Biochemist: The target is Protein C10 from Coccoidea, possibly one domain of it, and the binder is a nanobody of 119 residues. Both are numbered sequentially along the chain shown, so antibody numbering schemes don't apply.

Target, Protein C10: MESNHLQTPEYQVSVILLQILEKLKEEPAASKLKSAKVLAGNDSMRIMQYVLPIVMQVQMEVLKINGYEDTRESLMKFTQLVKDLEERDTAIKNLHDVLKSHYLPHVTVYHDKGSSLTLYD

Starting nanobody: EVQLQESGGGLVQAGGSLRLSCAASGRTSSIFAMGWFRQAPGKEREFVAEIFWVANFTYYADSVKGRFTISRDNAKNTVYLQMNSLKPEDTAVYYCAATERKNYNERYWGQGTQVTVSS

The two are predicted to dock like this:
């Protein structure tokens, strides 16, 4: 087990966020998201009704793989940790913004000069 | 069953540059991330840099930021570590590492390549 860098909450949270983003591009989530976004159109209420539950389910599944409980309470705790860390970590802020862009389409994605972040098509 | 083959190590003078390569073979479609660790004599193995297949996100140890650049060639399943402004403190065996999507806590390791930076 590597002693320093890989044990930080910043690294661990970044990895979980990347796992979530990858799983959202895989089946069955990718097809569910595509259908939900078509049904919702540009309506913010429908996006929250149809799209957000799919994103939440994927997040809970990834949290379970990483040793968290597969519950909404666990997801809320993880989300608060992400919010706390993003105040001082630009990479986490960017990853979280990409995640939120699935259900908050006006979210702007930024990149850090010290890292490269490219959205997959 | 991902196999990693490193190359590019050697002897270089301080201030010089060196480029490491790591080619992955086997079940490369399952790769989630690849990166580099290093181990100096008498020290623990330490993280250097990592690149994630999702979003081409990169992550660096503070000690190498601005000097080292990790990159990948998707067509060749290969990652590179461009090491510039090398210091004697960078002397170590450099190990390539890879992780799989379904089991991120387990890493596949290469055999390592020696980098020696003389003053």

How does the starting design sit on the target?

Structural biologist: The model can't place it reliably, so there are no starting contacts to trust. None of what follows has been tested at the bench; structures and effects alike are model predictions. Each mutant is compared with the current lead, which at this point is the starting design.

Biochemist: Begin in CDR3 with R101K, one positively charged side chain for another. What does it do?

Structural biologist: It is predicted to strengthen binding by a large margin, so Lys101 is carried forward. The complex now has a dependable pose, in which the binder's Lys101 packs against the target's Glu22 and forms a salt bridge with it. Opposite charges suit each other here, but arginine is positive too, so charge alone doesn't explain why lysine does better.

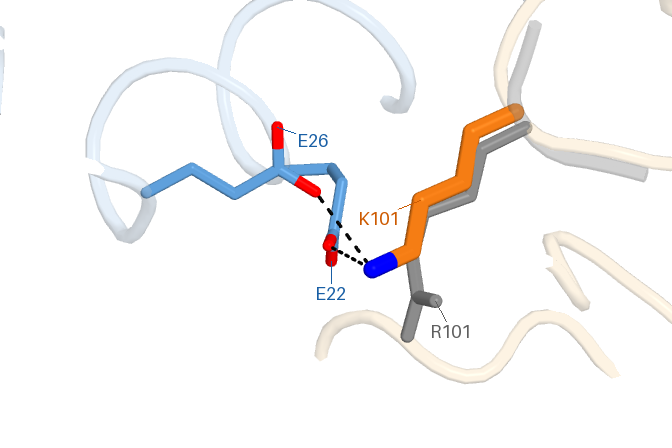
R101K in close-up, with the old side chain in gray, the new one in orange and target residues Glu22 and Glu26 in blue. Throughout, dashed lines are the polar contacts of just the one model drawn; the text goes by what most predictions agree on, which may be fewer bonds.

Biochemist: Now three substitutions in CDR2 together: F52K, F57L and Y59S.

Structural biologist: This mutant is predicted to be strongly deleterious, and the lead stays as it was. In the lead, the binder's Phe52 packs on target Tyr11, Val15 and Leu18, Phe57 on Leu18, Ala91 and Leu95, and Tyr59 on Tyr11. With the changes, the model no longer finds a trustworthy pose. Probably a charged lysine and a small, polar serine are poor replacements for aromatic rings on such a greasy surface, though the three effects can't be separated.

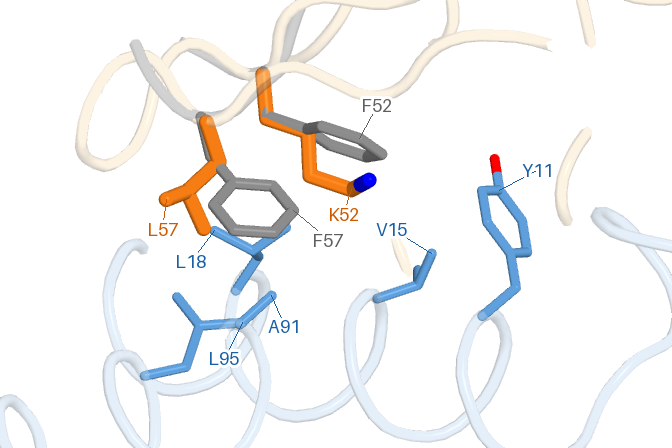
F52K and F57L, laid onto the earlier design's pose, near target residues Tyr11, Val15, Leu18, Ala91 and Leu95.

Biochemist: In CDR3, T99V comes with Y104F. Both make the loop less polar.

Structural biologist: The pair ranks lower than the current lead and is dropped. Position 99 has no steady contact with the target before or after. Tyr104 only grazes target Gln19, whereas Phe104 packs on it properly. A fuller contact with a worse prediction is a mismatch that the contacts don't explain.

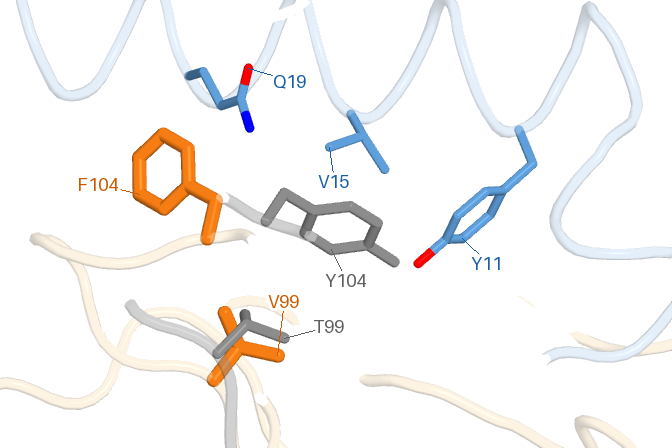
Y104F and T99V, with target residues Tyr11, Val15 and Gln19.

Biochemist: Next, F57V in CDR2, with K101H and Y104L in CDR3.

Structural biologist: Binding is predicted to weaken greatly, so none of the three is kept. The lead's Phe57 covers target Leu18, Ala91 and Leu95, and its Lys101 pairs with Glu22; in the mutant, no placement can be relied on. Valine is smaller than phenylalanine and histidine is less reliably charged than lysine, so both contacts may suffer, but the blame can't be divided.

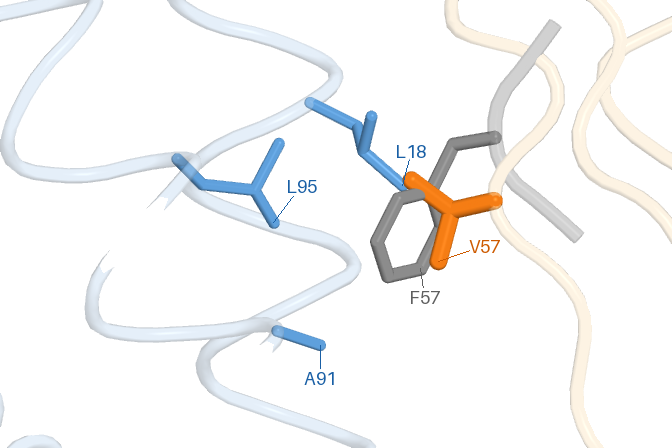
F57V, with target residues Leu18, Ala91 and Leu95.

Biochemist: What about F32R in CDR1, F52Q in CDR2 and Y104R in CDR3?

Structural biologist: That combination is computed to be highly unfavorable and goes no further. Phe32 normally packs on target Leu18, Gln19 and Glu22, next to Phe52 on Tyr11, Val15 and Leu18. The mutant has no credible pose. A likely reason is that two nonpolar rings give way to charged or polar side chains beside Leu18.

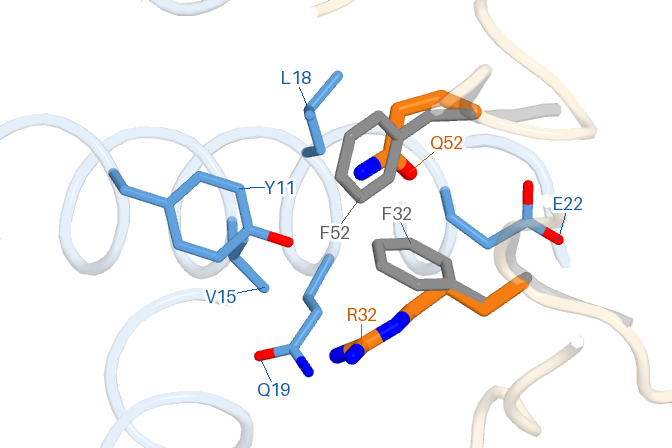
F32R and F52Q, laid onto the earlier design's pose, near target residues Tyr11, Val15, Leu18, Gln19 and Glu22.

Biochemist: Then N56S in CDR2, together with K101R, which restores the original arginine.

Structural biologist: The mutant ranks far lower, and the lead keeps Asn56 and Lys101. Asn56 has no steady contact with the target, while Lys101 holds its salt bridge to Glu22. The reliable pose disappears. Since R101K on its own brought a large predicted gain, undoing it plausibly accounts for much of this loss.

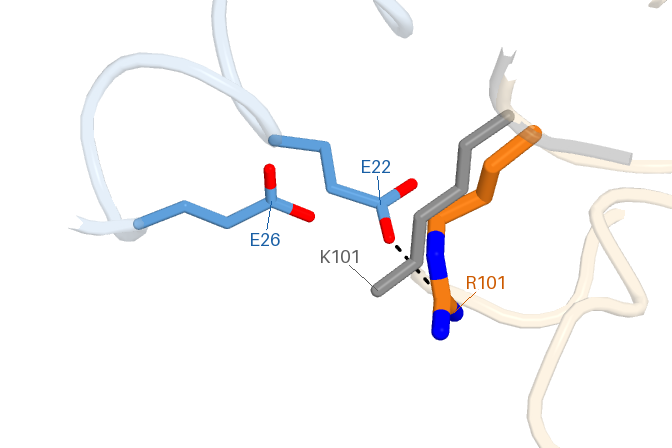
K101R, with target residues Glu22 and Glu26.

Biochemist: K101R appears again, now with A55N in CDR2 and R107Y in CDR3.

Structural biologist: Again the prediction is strongly deleterious, and the lead is unchanged. Ala55 makes no steady contact, and Arg107 only brushes target Leu6 and Tyr11. The placement is lost once more, which fits the earlier results for arginine at 101. What A55N and R107Y contribute remains unknown.

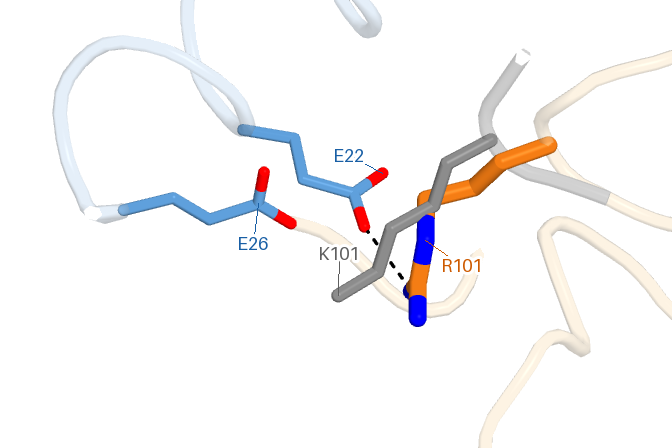
K101R, in the mutant that also carries A55N and R107Y, with target residues Glu22 and Glu26.

Biochemist: A single substitution in CDR2: V54Y, a larger and aromatic side chain.

Structural biologist: It is predicted to diminish binding, though less drastically than the mutants that lose their pose, and Val54 stays. Val54 packs on target Leu18, Leu21 and Glu22; Tyr54 does little more than touch Glu22. The bulkier, more polar tyrosine probably doesn't fit where the compact valine does.

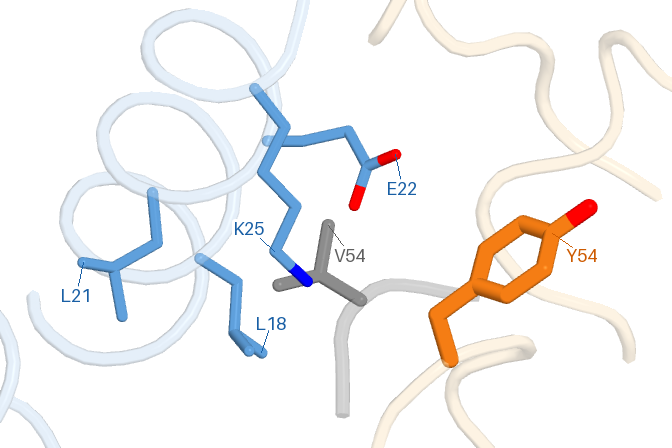
V54Y, with target residues Leu18, Leu21, Glu22 and Lys25.

Biochemist: Now F32W in CDR1, E50N in CDR2 and Y104T in CDR3.

Structural biologist: Together they are computed to be very unfavorable, and all three are discarded. In the lead, Phe32 packs on target Leu18, Gln19 and Glu22, and Glu50 hydrogen-bonds to Tyr11. Neither contact survives in a pose worth trusting. Tryptophan is aromatic but larger, so size may matter at 32, yet nothing here isolates it.

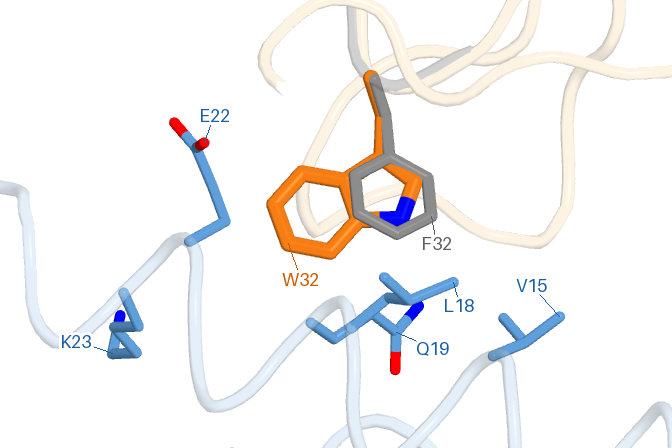
F32W, laid onto the earlier design's pose, near target residues Val15, Leu18, Gln19, Glu22 and Lys23.

Biochemist: A55L in CDR2 comes next, with Y104F returning in CDR3.

Structural biologist: This pair is predicted to boost binding by a large margin, so Leu55 and Phe104 join the lead. The pose shifts. Leu55 lightly touches target Leu21, Leu95, Val98, Ser116 and Leu117, where Ala55 had no steady contact. Phe104 packs on Gln19, Ile65 and Asn66, and the binder's Asn56 backbone gains a hydrogen bond to Ser116. A larger nonpolar side chain at 55 suits those leucines and valine, but the gain belongs to the pair: Y104F ranked lower when it came with T99V.

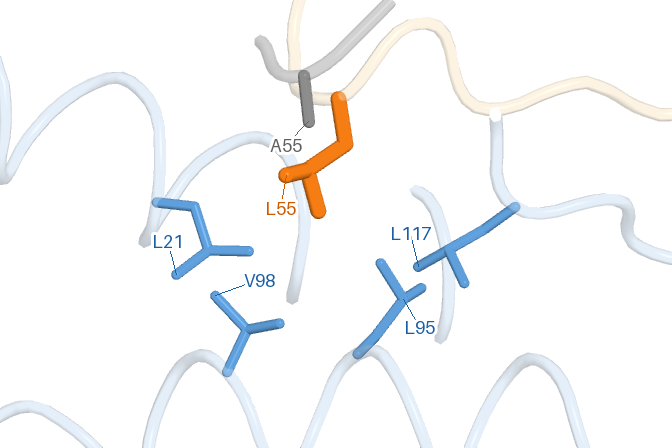
A55L, with target residues Leu21, Leu95, Val98 and Leu117.

Biochemist: On that new lead, two CDR2 substitutions: F57Y and Y59N.

Structural biologist: They are predicted to be severely deleterious together, and the lead holds. After the shift, Phe57 packs on target Ser14, Leu18, Ala91, Leu95, Leu117 and Leu119. Tyr59 packs on Tyr11 and Leu119, and its side chain hydrogen-bonds to the backbone of His5. The mutant has no dependable pose. Tyrosine keeps the ring at 57 but adds a polar hydroxyl, perhaps unwelcome among so many nonpolar neighbors; Y59N may be equally to blame.

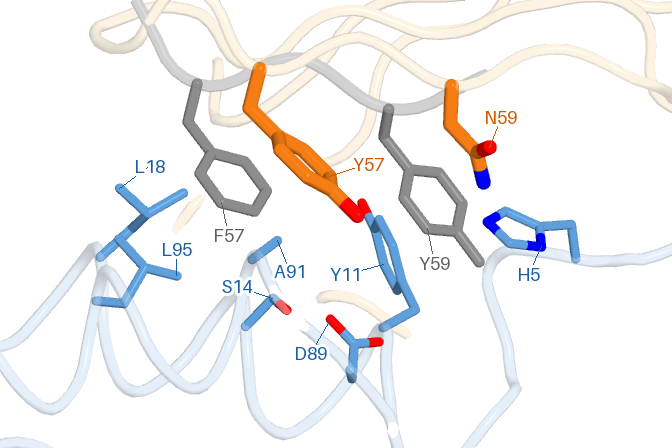
F57Y and Y59N, with target residues His5, Tyr11, Ser14, Leu18, Asp89, Ala91 and Leu95.

Biochemist: F52L by itself keeps the side chain nonpolar but removes the ring.

Structural biologist: Even so, it ranks far lower than the lead, and Phe52 remains. That residue packs on target Tyr11, Val15 and Leu18, and the leucine mutant can't be placed with confidence. As a lone substitution, it shows that being nonpolar isn't enough here; the ring's size and aromatic character probably matter.

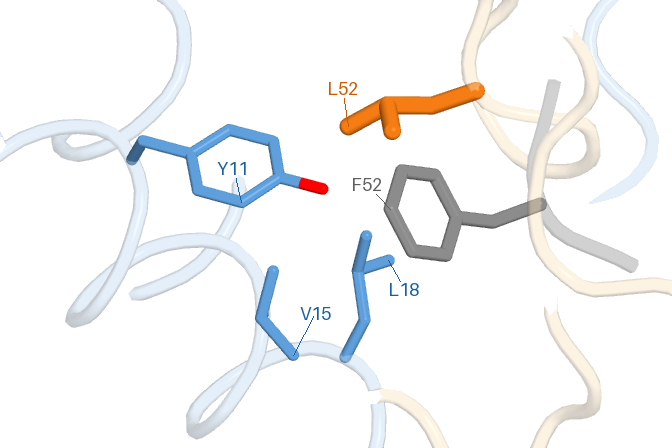
F52L, with target residues Tyr11, Val15 and Leu18.

Biochemist: And F52M, F57L and T58E, all in CDR2?

Structural biologist: Predicted binding drops sharply, and nothing is carried over. Two aromatic rings are lost, along with Thr58, which exchanges backbone hydrogen bonds with target Leu117 and Leu119 and uses its side chain to reach Thr118 and the backbone of Leu117. No convincing pose remains. The loss at 52 agrees with F52L, but the other two shares can't be assigned.

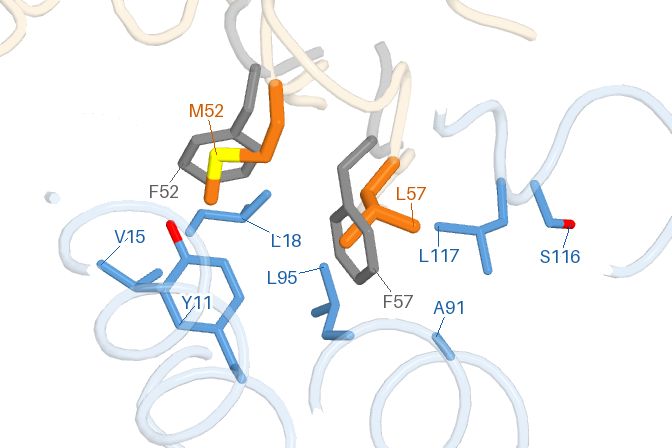
F52M and F57L, with target residues Tyr11, Val15, Leu18, Ala91, Leu95, Ser116 and Leu117.

Biochemist: K102S, alone, removes a positive charge from CDR3.

Structural biologist: It is predicted to be neutral, and the lead keeps Lys102. Neither side chain has a steady contact with the target, which fits the lack of effect. Elsewhere, the side chain of Tyr59 gains a hydrogen bond to the backbone of target Tyr11, while the Asn56 backbone loses its bond to Ser116.

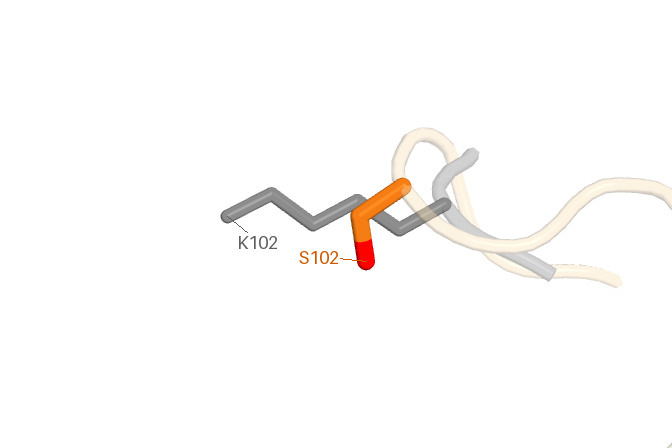
K102S, with no target residue close enough to be drawn.

Biochemist: Next, A33S and M34V in CDR1, with V54I in CDR2.

Structural biologist: The trio is computed to be favorable, a clear gain, and all three enter the lead. Positions 33 and 34 have no steady contact with the target either way. Ile54 keeps Val54's packing on target Leu18, Leu21 and Glu22 and adds Lys25, though the Asn56 backbone bond to Ser116 is lost. Isoleucine's slightly larger nonpolar surface may help, but the trio isn't separated.

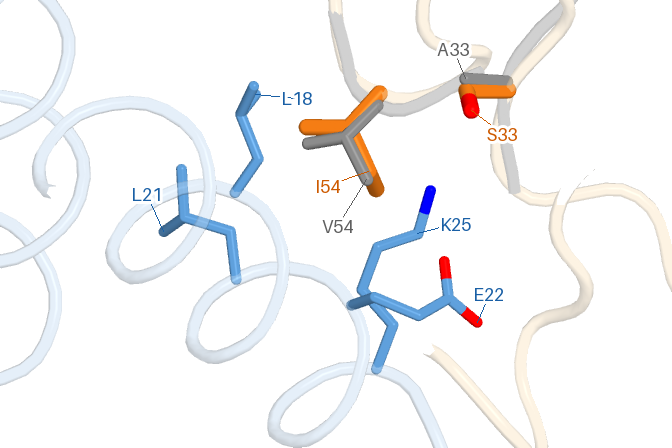
V54I and A33S, with target residues Leu18, Leu21, Glu22 and Lys25.

Biochemist: Then Y59H in CDR2, with K102S and E106K in CDR3.

Structural biologist: This mutant ranks higher, again by a clear step, and becomes the lead with all three substitutions. Tyr59 packs on target His5 and Tyr11 and bonds to the Tyr11 backbone. His59 still packs on Tyr11 and hydrogen-bonds to His5 and Ser14. A smaller, polar ring seems to suit those polar partners. Positions 102 and 106 show no steady contact, and K102S was neutral alone on an earlier lead, but E106K hasn't been isolated.

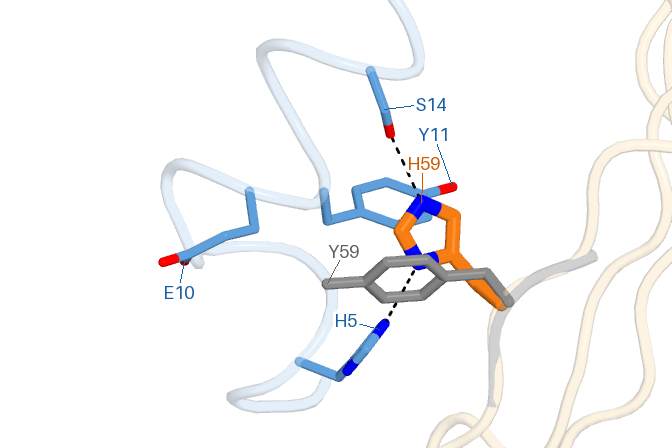
Y59H, with the old binder laid onto the new pose, near target residues His5, Glu10, Tyr11 and Ser14.

Biochemist: And F52Q and N56S in CDR2, with K101V in CDR3?

Structural biologist: The set is predicted to weaken binding severely, and the lead stands. Phe52 packs on target Val15 and Leu18, and Lys101 on Glu22 with its salt bridge. Glutamine brings polarity to a nonpolar patch and valine can't pair with Glu22's charge, which may be why no firm pose remains.

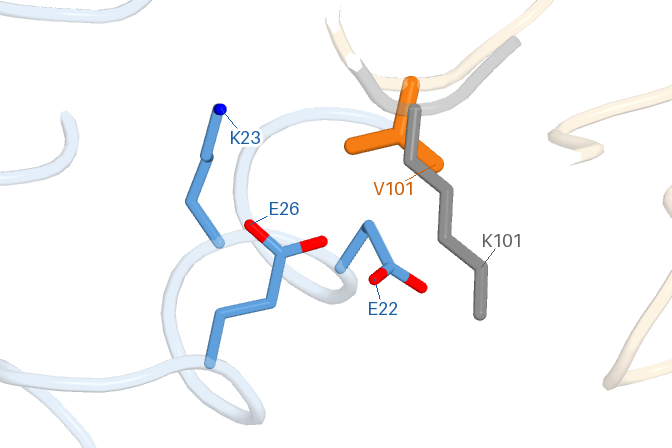
K101V, laid onto the earlier design's pose, near target residues Glu22, Lys23 and Glu26.

Biochemist: So which design finishes on top?

Structural biologist: The Y59H, K102S and E106K mutant, which also carries R101K, A55L, Y104F, A33S, M34V and V54I. It ranks far higher than the start, and its predicted pose is confident.

Final nanobody: EVQLQESGGGLVQAGGSLRLSCAASGRTSSIFSVGWFRQAPGKEREFVAEIFWILNFTHYADSVKGRFTISRDNAKNTVYLQMNSLKPEDTAVYYCAATEKSNFNKRYWGQGTQVTVSS

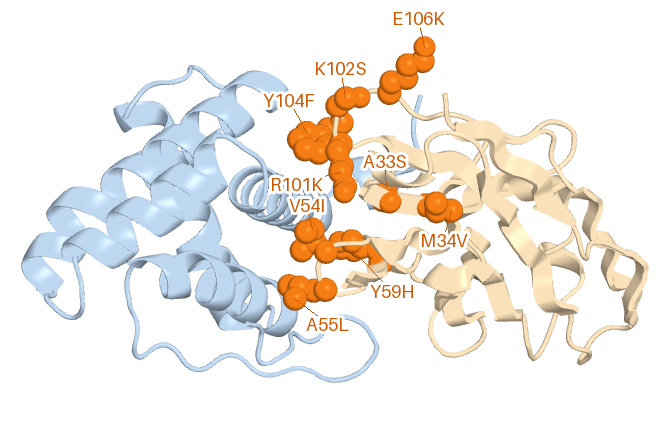
The whole final complex, with the target in pale blue, the binder in pale orange and the side chains that differ from the start as orange spheres.

Biochemist: What does this target want from a binder?

Structural biologist: The predictions favor a nonpolar CDR2 flanked by a few well-placed polar contacts. Phe52 is the firmest case: leucine fails there alone, and lysine, glutamine and methionine fail in combinations. Phe57 sits among target Leu18, Ala91 and Leu95, and every mutant replacing it with leucine, valine or tyrosine does badly, though always with other changes. Position 54 favors a compact aliphatic side chain, valine or isoleucine, over tyrosine. Leucine at 55 reaches Val98 and Leu117, but its gain came with Y104F.

Biochemist: And the charged and polar positions?

Structural biologist: Lysine at 101, facing Glu22, is favored over arginine; histidine and valine appear only in failing combinations. At 59, histidine looks promising beside His5 and Ser14, while serine and asparagine appear only in mutants that fail. Glu50 and Arg107 both hydrogen-bond to Tyr11 in the final pose, so keeping them is sensible, though neither is tested alone. In CDR1, Phe32 is worth keeping, since the arginine and tryptophan mutants both fail in company. Phe104 packs on Gln19 and Lys23, but its value seems to depend on what accompanies it.

Biochemist: What should a designer avoid?

Structural biologist: Above all, putting charged or polar side chains in place of the CDR2 phenylalanines, trimming Phe52 even to another nonpolar residue, or giving up Lys101. Position 102 looks free to vary, at least between lysine and serine.